# Reading a nanobody interface on a bacterial HNH nuclease domain-containing protein

Target sequence: MSQISEEVRARIRTQANNQCGYCRSLQKYVLGILEIEHIIPKAAGGTDDEENLWLACRLCNCYKGIQTHAKDPVTNRKVKLFNPRQQKWSRHLTWTNDGTQIAGLTACGRATVLALQLNNPYAVTVRQAWVSAGWHPPTEK

Starting nanobody (VHH): QLQLVESGGGLVQAGGSMRLSCAASRNIANLGFGWHRQAPGKQRELVAKILGSDAEYADSVKGRFTISRDNTKNTVYLQMNSLKVEDTAVYYCAALDFERPKVYWGQGTQVTVSS

This is the structural model for those sequences.
Amino acid sequence: MSQISEEVRARIRTQANNQCGYCRSLQKYVLGILEIEHIIPKAAGGTDDEENLWLACRLCNCYKGIQTHAKDPVTNRKVKLFNPRQQKWSRHLTWTNDGTQIAGLTACGRATVLALQLNNPYAVTVRQAWVSAGWHPPTEK
Amino acid sequence: QLQLVESGGGLVQAGGSMRLSCAASRNIANLGFGWHRQAPGKQRELVAKILGSDAEYADSVKGRFTISRDNTKNTVYLQMNSLKVEDTAVYYCAALDFERPKVYWGQGTQVTVSS
């Protein structure tokens, strides 16, 4: 079983600014705890080392599953998924003009949007409500 | 269903104070709240918002307006001090249910600041 200490979990949440590494959902806007996720899943050989850990919402973690790569729909090439510990979100991903969807800027970003279903209907509905009330999109940190 | 009823608006002289109330029809503990205003001929703008104890304000009202909540009365308040003629607007309370991604709006209350 996972033996990740509370000290490590707290550090990861601080490093991630209490946001999901993929969809940028803020911890304070969700009822459940954002989960400590394995960047390389354990089923794919990932470890509990802090370098392999980040923060993700339950839905992104669930859709990611055991994937490490996915196909870019533009180039049709299999590429590595976005790594929120190593890569800058704004270089690979962006909010659409209305703030309700996430668009990929690179092959990595485009593959990640599809593989993790970052624009699933529930997420888009939530973002629409948040935008209308002035709570979304989050400001760049 | 959530209903919001604003009250406390009216006429006040510049430099004066006023407190707006937004009464909710059910428990507000898990809701985000915002006060918005719409001046004649202008777009509606967010003035203040609160979630839990975290409050944020538009620059134009910082230091003059305070948003607060009383969960026992299911009510959110906007204390407006040092009022200016530019603060004249219809003020709307809005609630965001993060559990069900829905926004609820009140009917609005007029605030008029005379010189």

The site on this HNH protein has two neighbouring parts. One comprises helical Lys28 and Tyr29 and loop residue Leu31. The other is a helical stretch carrying Tyr122, Thr125, Val126, Ala129, Trp130, Ser132 and Ala133, followed by Gly134 and Trp135 in a loop.

From here on, target residues are labelled as such and all others belong to the nanobody. Numbering is sequential along each chain, with no antibody scheme.

The starting nanobody meets the site through framework His36, CDR2 residues Lys49 and Leu51, and CDR3 residues Leu96, Phe98, Glu99, Pro101 and Val103. Each step mutates the baseline, meaning the best design so far. All structures and binding outcomes here are computational estimates, and none has been measured.

## CDR2 and CDR3 around target Trp135

Step 1 is Lys49Trp, which makes for a worse predicted binder. Lys49 hydrogen-bonds to the backbone of target Gly134 and lies against target Trp135, whereas the variant cannot be placed reliably. A rigid indole probably cannot reproduce what lysine offers: a flexible hydrocarbon stem with a donor at its tip.

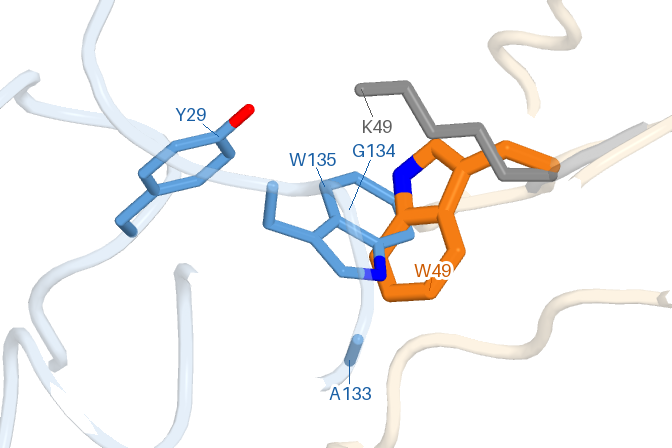
Lys49Trp laid onto the earlier pose near target Tyr29, Gly134 and Trp135, with the old side chain gray, the new one orange and target residues blue. Only one of the repeated predictions is pictured each time, with dashes for its possible hydrogen bonds; some don't hold up in repeat predictions, and the text doesn't count them.

Step 2 examines Phe98Tyr, and the computed result is a loss relative to the baseline. Phe98 sits among target Tyr29, Trp130 and Trp135. The variant has no trustworthy pose, but the only addition is a hydroxyl, which may be costly to bury among these aromatic rings.

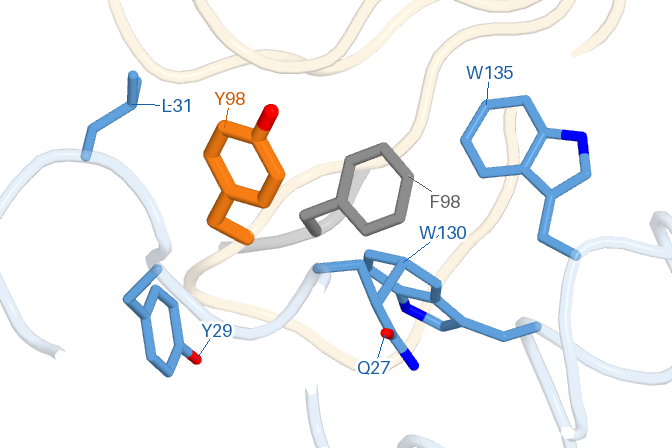
Phe98Tyr with target Tyr29, Leu31, Trp130 and Trp135.

In step 3, the Lys49Ile variant, set against the baseline, is a weaker predicted binder. Its placement is uncertain, but an isoleucine side chain cannot hydrogen-bond to target Gly134. Together with the tryptophan result, this suggests that hydrophobic contact alone does not replace the lysine.

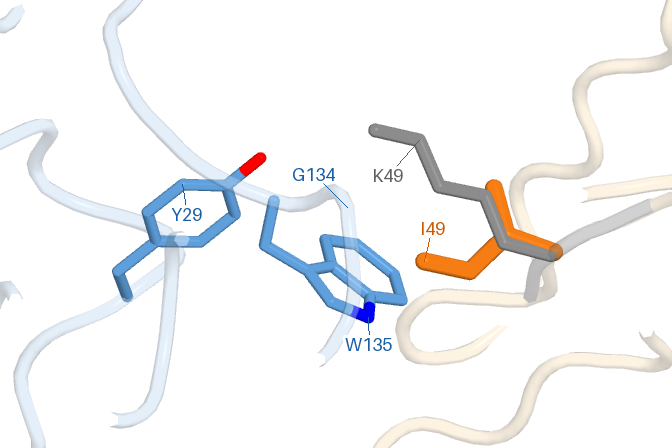
Lys49Ile laid onto the earlier pose beside target Tyr29, Gly134 and Trp135.

Step 4 combines Asp54Tyr and Pro101Leu, and this form is expected to grip the target less tightly. Asp54 in CDR2 only grazes target Lys28, while Pro101 rests on target Thr125 and Val126. No dependable pose emerges. Losing a negative charge near the lysine could matter, as could losing proline's restraint on CDR3.

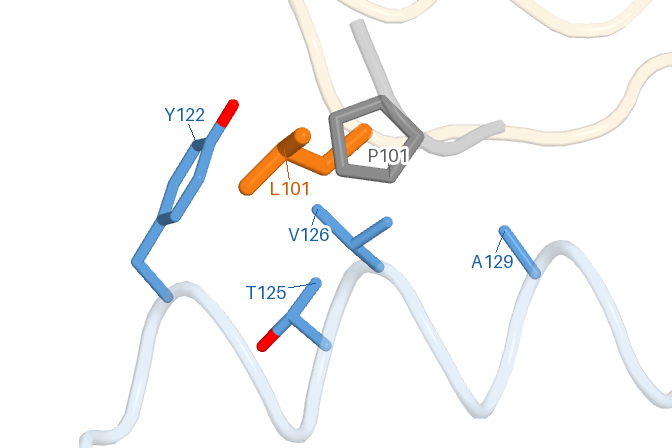
Pro101Leu with target Tyr122, Thr125, Val126 and Ala129.

In step 5, Ile50Trp makes for a worse binder in the model. Ile50 has only marginal contact with target Trp135, and the new contacts are unresolved, so the interface offers little explanation. The large ring might disturb CDR2 between Lys49 and Leu51.

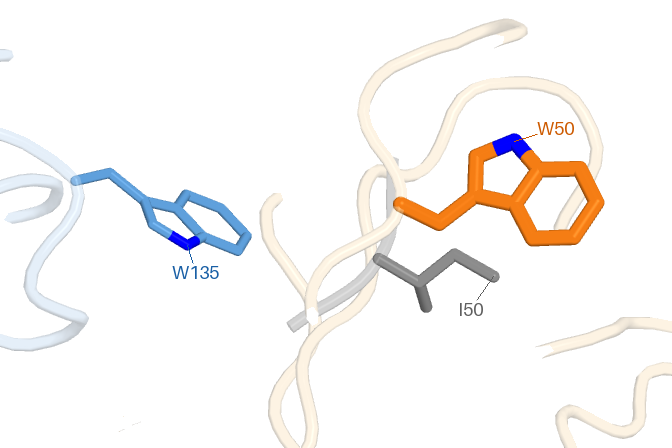
Ile50Trp beside target Trp135.

Step 6 tests Phe98Tyr with Glu99Met, and predicted binding falls below the baseline. Glu99 lies against target Leu31, where methionine would seem chemically reasonable, but the variant gives no reliable pose. Since Phe98Tyr is unfavorable alone, this says little about methionine itself.

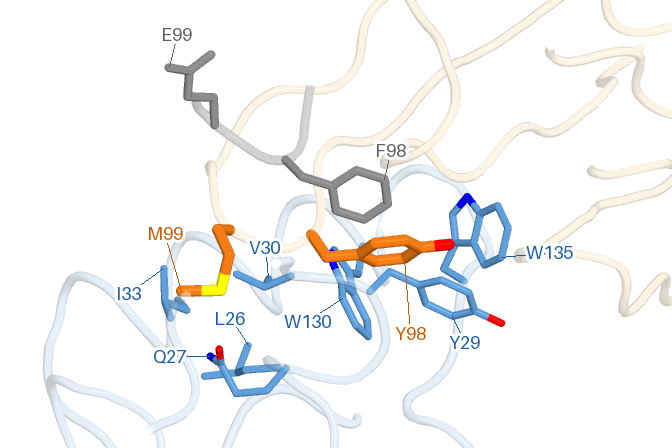
Phe98Tyr and Glu99Met with target residues including Tyr29, Val30, Trp130 and Trp135.

In step 7, the variant with Phe98Val and Lys102Phe is modelled as a weaker binder than the baseline. Valine removes the ring that reaches the target's aromatic cluster, while Lys102 in CDR3 only brushes target Ala129. The new arrangement is uncertain, but a ring at 102 apparently cannot stand in for one at 98. The starting design remains the baseline.

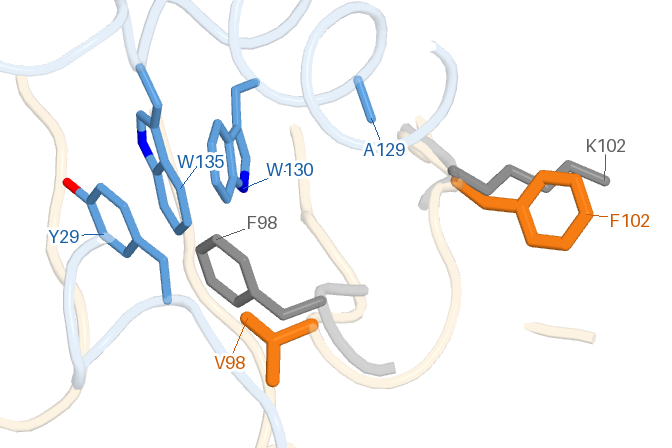
Phe98Val and Lys102Phe with target Tyr29, Ala129, Trp130 and Trp135.

## The patch around target Tyr29 and Leu31

In step 8, the Glu99Ala form is predicted to grip the target more tightly, and it becomes the baseline. Alanine keeps the contact with target Leu31, and Leu96 now also reaches target Ala133. A likely reason is that a methyl group suits the leucine's nonpolar surface without the cost of stripping water from a carboxylate.

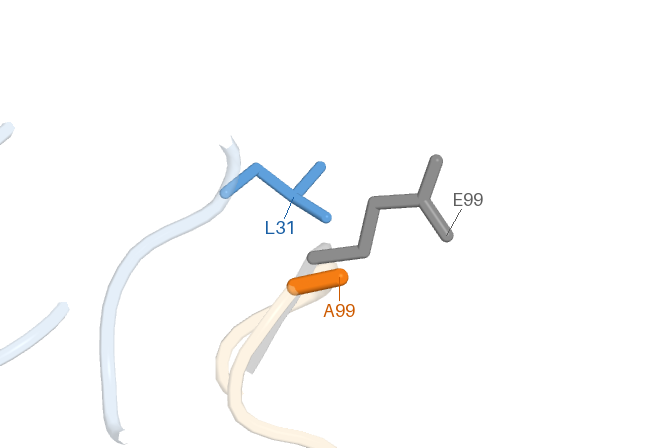
Glu99Ala next to target Leu31.

Step 9 applies Phe98Val alone, which makes for a far worse predicted binder. Phenylalanine's contacts with target Tyr29, Trp130 and Trp135 give way to a complex that cannot be modelled with confidence. Here the loss belongs to position 98, where a short, branched side chain presumably cannot span the cluster.

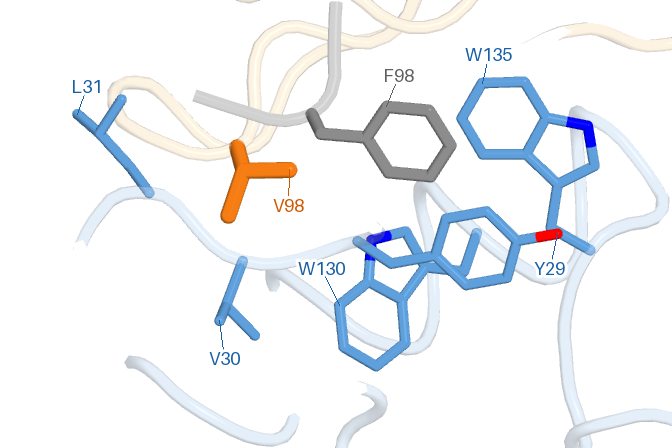
Phe98Val with target Tyr29, Leu31, Trp130 and Trp135.

Step 10 examines Leu51Val with the reversion Ala99Glu, and the computed result is a loss. Val51 retains target Tyr29 and Trp135 but no longer reaches target Lys28, which forms a salt bridge with Glu56. Lys49 switches its hydrogen bond from target Gly134 to target Tyr29. Glu99 still meets target Leu31, and given step 8, its return could explain the loss without any penalty from valine.

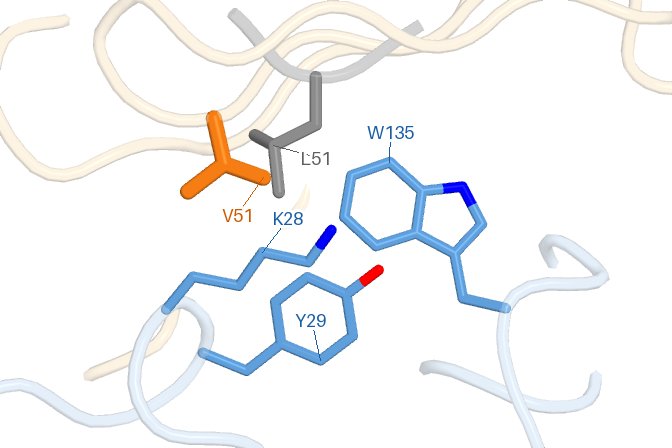
Leu51Val with target Lys28, Tyr29 and Trp135.

## The CDR loops along target Ala129 to Trp135

In step 11, the variant carrying Phe33Leu and Val103Ala is a stronger predicted binder, so both mutations carry forward. Position 33 in CDR1 only skims target Trp135 before and after. Ala103 makes lighter contact with target Ala129 and Ala133 than valine does.

Elsewhere, Phe98 gains a backbone hydrogen bond to target Trp130 and Pro101 reaches target Ala129, although Leu46 loses target Gly134 and Leu51 loses target Tyr29. CDR3 may be settling differently, but neither mutation can be credited alone.

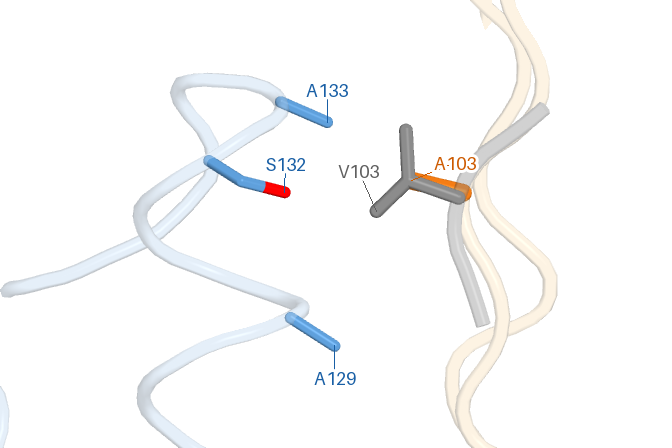
Val103Ala with target Ala129, Ser132 and Ala133.

Step 12 brings Ile50Leu, Phe98Asn and Ala103Gln, a form expected to grip far less tightly. It has no credible pose. Positions 50 and 103 contribute little contact in the baseline, so the main suspect is the small polar amide replacing Phe98 among the target's aromatics, though the step does not isolate it.

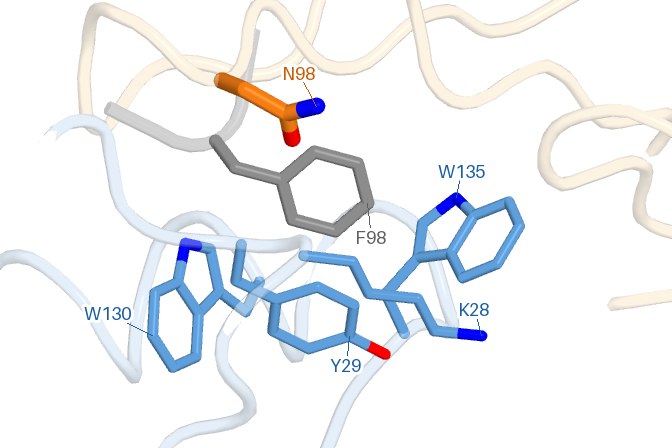
Phe98Asn laid onto the earlier pose with target Lys28, Tyr29, Trp130 and Trp135.

In step 13, Leu33Ile, Leu51Thr and Phe98Met make for a far worse modelled binder. Ile33 stays peripheral, and Thr51 trades target Lys28 and Trp135 for target Tyr29. Met98 keeps only target Tyr29, losing the tryptophans and the backbone hydrogen bond. His36 also leaves target Ala133, and Lys49 again swaps target Gly134 for target Tyr29. The nanobody seems to shift away from the tryptophans, and a salt bridge from Glu56 to target Lys28 does not compensate.

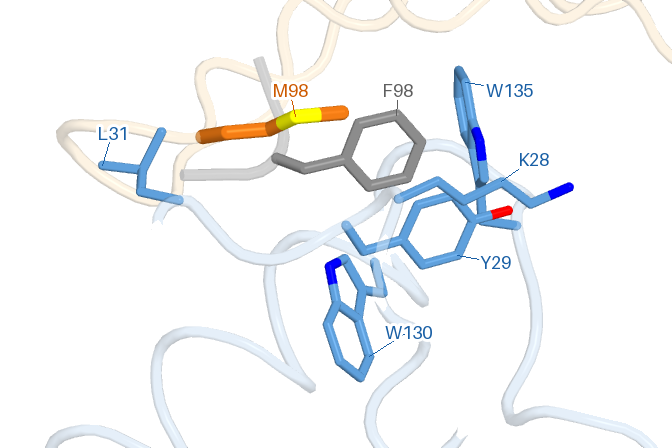
Phe98Met with target Tyr29, Leu31, Trp130 and Trp135.

Step 14 tests Gly32Leu, Ala99Val and Pro101Trp, and the result is a large predicted loss. In the baseline, Gly32 in CDR1 is at the fringe of target Trp135, Ala99 meets target Leu31, and Pro101 lies on target Val126 and Ala129. Every mutation adds bulk, so crowding is plausible, but there is no reliable pose to show where.

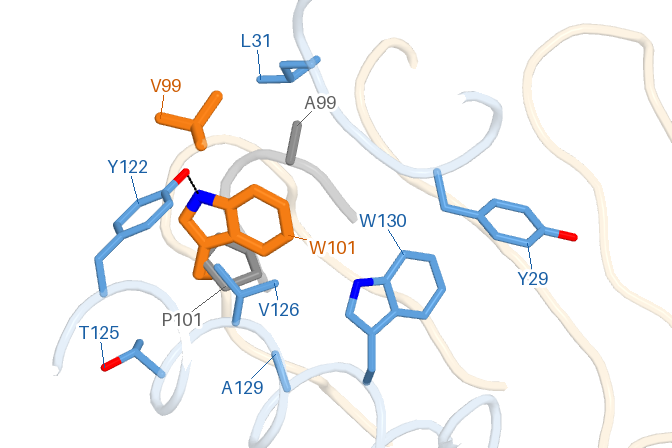
Pro101Trp and Ala99Val with target residues including Leu31, Tyr122, Val126 and Ala129.

In step 15, the variant with Asn30Asp, Leu33Val and Ala103Val is computed to bind more strongly and becomes the baseline. Val103 restores packing against target Ala129 and Ala133, and Ala99 gains a backbone hydrogen bond to target Tyr122. In CDR1, position 30 has no persistent target contact either way, and Val33 still only grazes target Trp135.

Valine plausibly covers the target's small alanines better, which would suggest that step 11 owes more to shrinking position 33 than to shrinking 103. Neither step separates these effects.

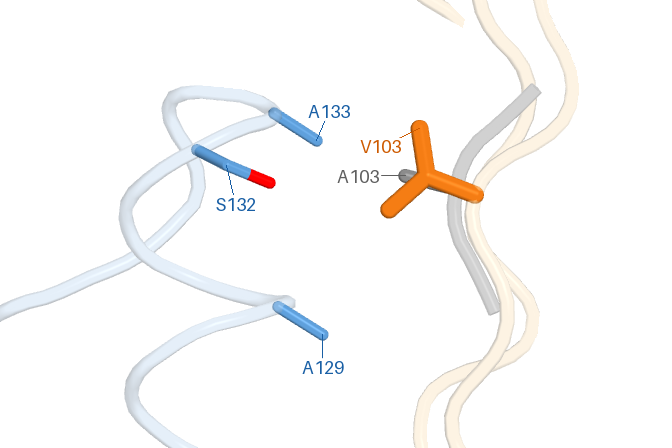
Ala103Val with target Ala129, Ser132 and Ala133.

## Leu96 and the target's helical face

In step 16, the form with Ile50Glu and Leu96Val is predicted to grip far less tightly. Leu96 spans target Ala129, Trp130, Ala133 and Trp135, whereas valine reaches only the tryptophans. The backbone hydrogen bonds at 98 and 99 disappear, as does Ala99's contact with target Leu31, despite new packing by Pro101, Val103 and Trp105. Glu50 stays marginal at the interface, but its charge could unsettle CDR2, so either mutation may be responsible.

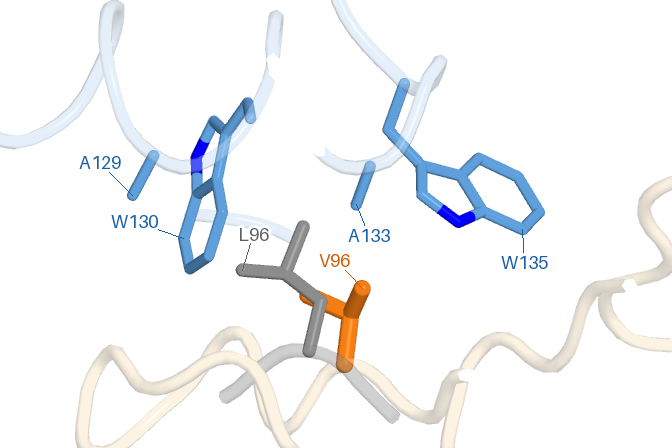
Leu96Val with target Ala129, Trp130, Ala133 and Trp135.

In step 17, Leu96Ile, Ala99Leu and Pro101Leu make for a worse predicted binder. Ile96 loses target Ala129. Leu99 keeps target Leu31 but lacks the backbone hydrogen bond to target Tyr122, and Leu101 loses target Thr125. Phe98's backbone hydrogen bond to target Trp130 also goes. All the replacements are nonpolar, which suggests that CDR3's shape matters beyond its hydrophobicity.

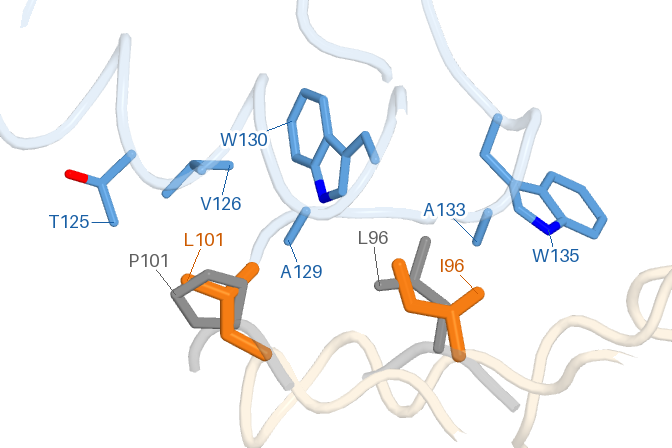
Leu96Ile and Pro101Leu with target Thr125, Val126, Ala129, Trp130, Ala133 and Trp135.

## The interface as a whole

The best design is the one from step 15, which differs from the start by Asn30Asp, Phe33Val and Glu99Ala. It is predicted to bind far better than the start, and its interface is modelled with moderate confidence.

Final sequence: QLQLVESGGGLVQAGGSMRLSCAASRNIADLGVGWHRQAPGKQRELVAKILGSDAEYADSVKGRFTISRDNTKNTVYLQMNSLKVEDTAVYYCAALDFARPKVYWGQGTQVTVSS

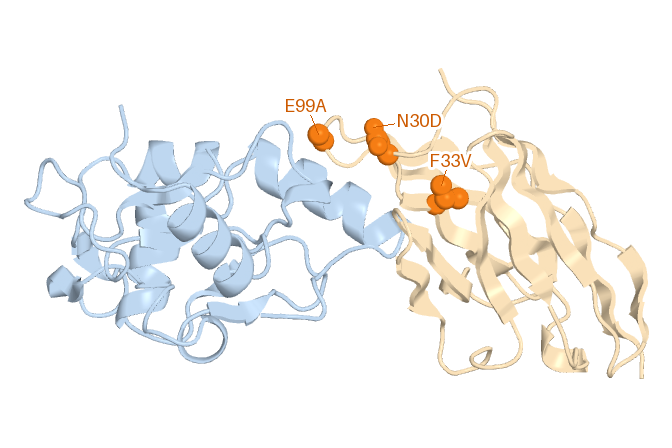
The final complex, with the target pale blue, the nanobody pale orange and the side chains changed by Asn30Asp, Phe33Val and Glu99Ala as orange spheres.

For this target, the predictions favor a closely fitted nonpolar core. Phe98 supplies a plain aromatic ring against target Tyr29, Trp130 and Trp135, and Leu96 links the tryptophans to target Ala129 and Ala133. Compact Pro101 and Val103 cover the helix, while small, uncharged Ala99 meets target Leu31. Around this core, Lys49 hydrogen-bonds to target Gly134, Leu51 lies against target Lys28 and Trp135, and Asp54 forms a salt bridge with target Lys28. The favored CDR3 shape also allows backbone hydrogen bonds to target Trp130 and Tyr122.

The clearest things to avoid, according to the predictions, are tyrosine or valine at 98, hydrophobic replacements for Lys49, tryptophan at 50 and glutamate at 99. They also lean toward a smaller aliphatic residue at 33, and away from β-branching at 96 or extra bulk at 99 and 101, though those preferences rest on combined mutations and are less certain.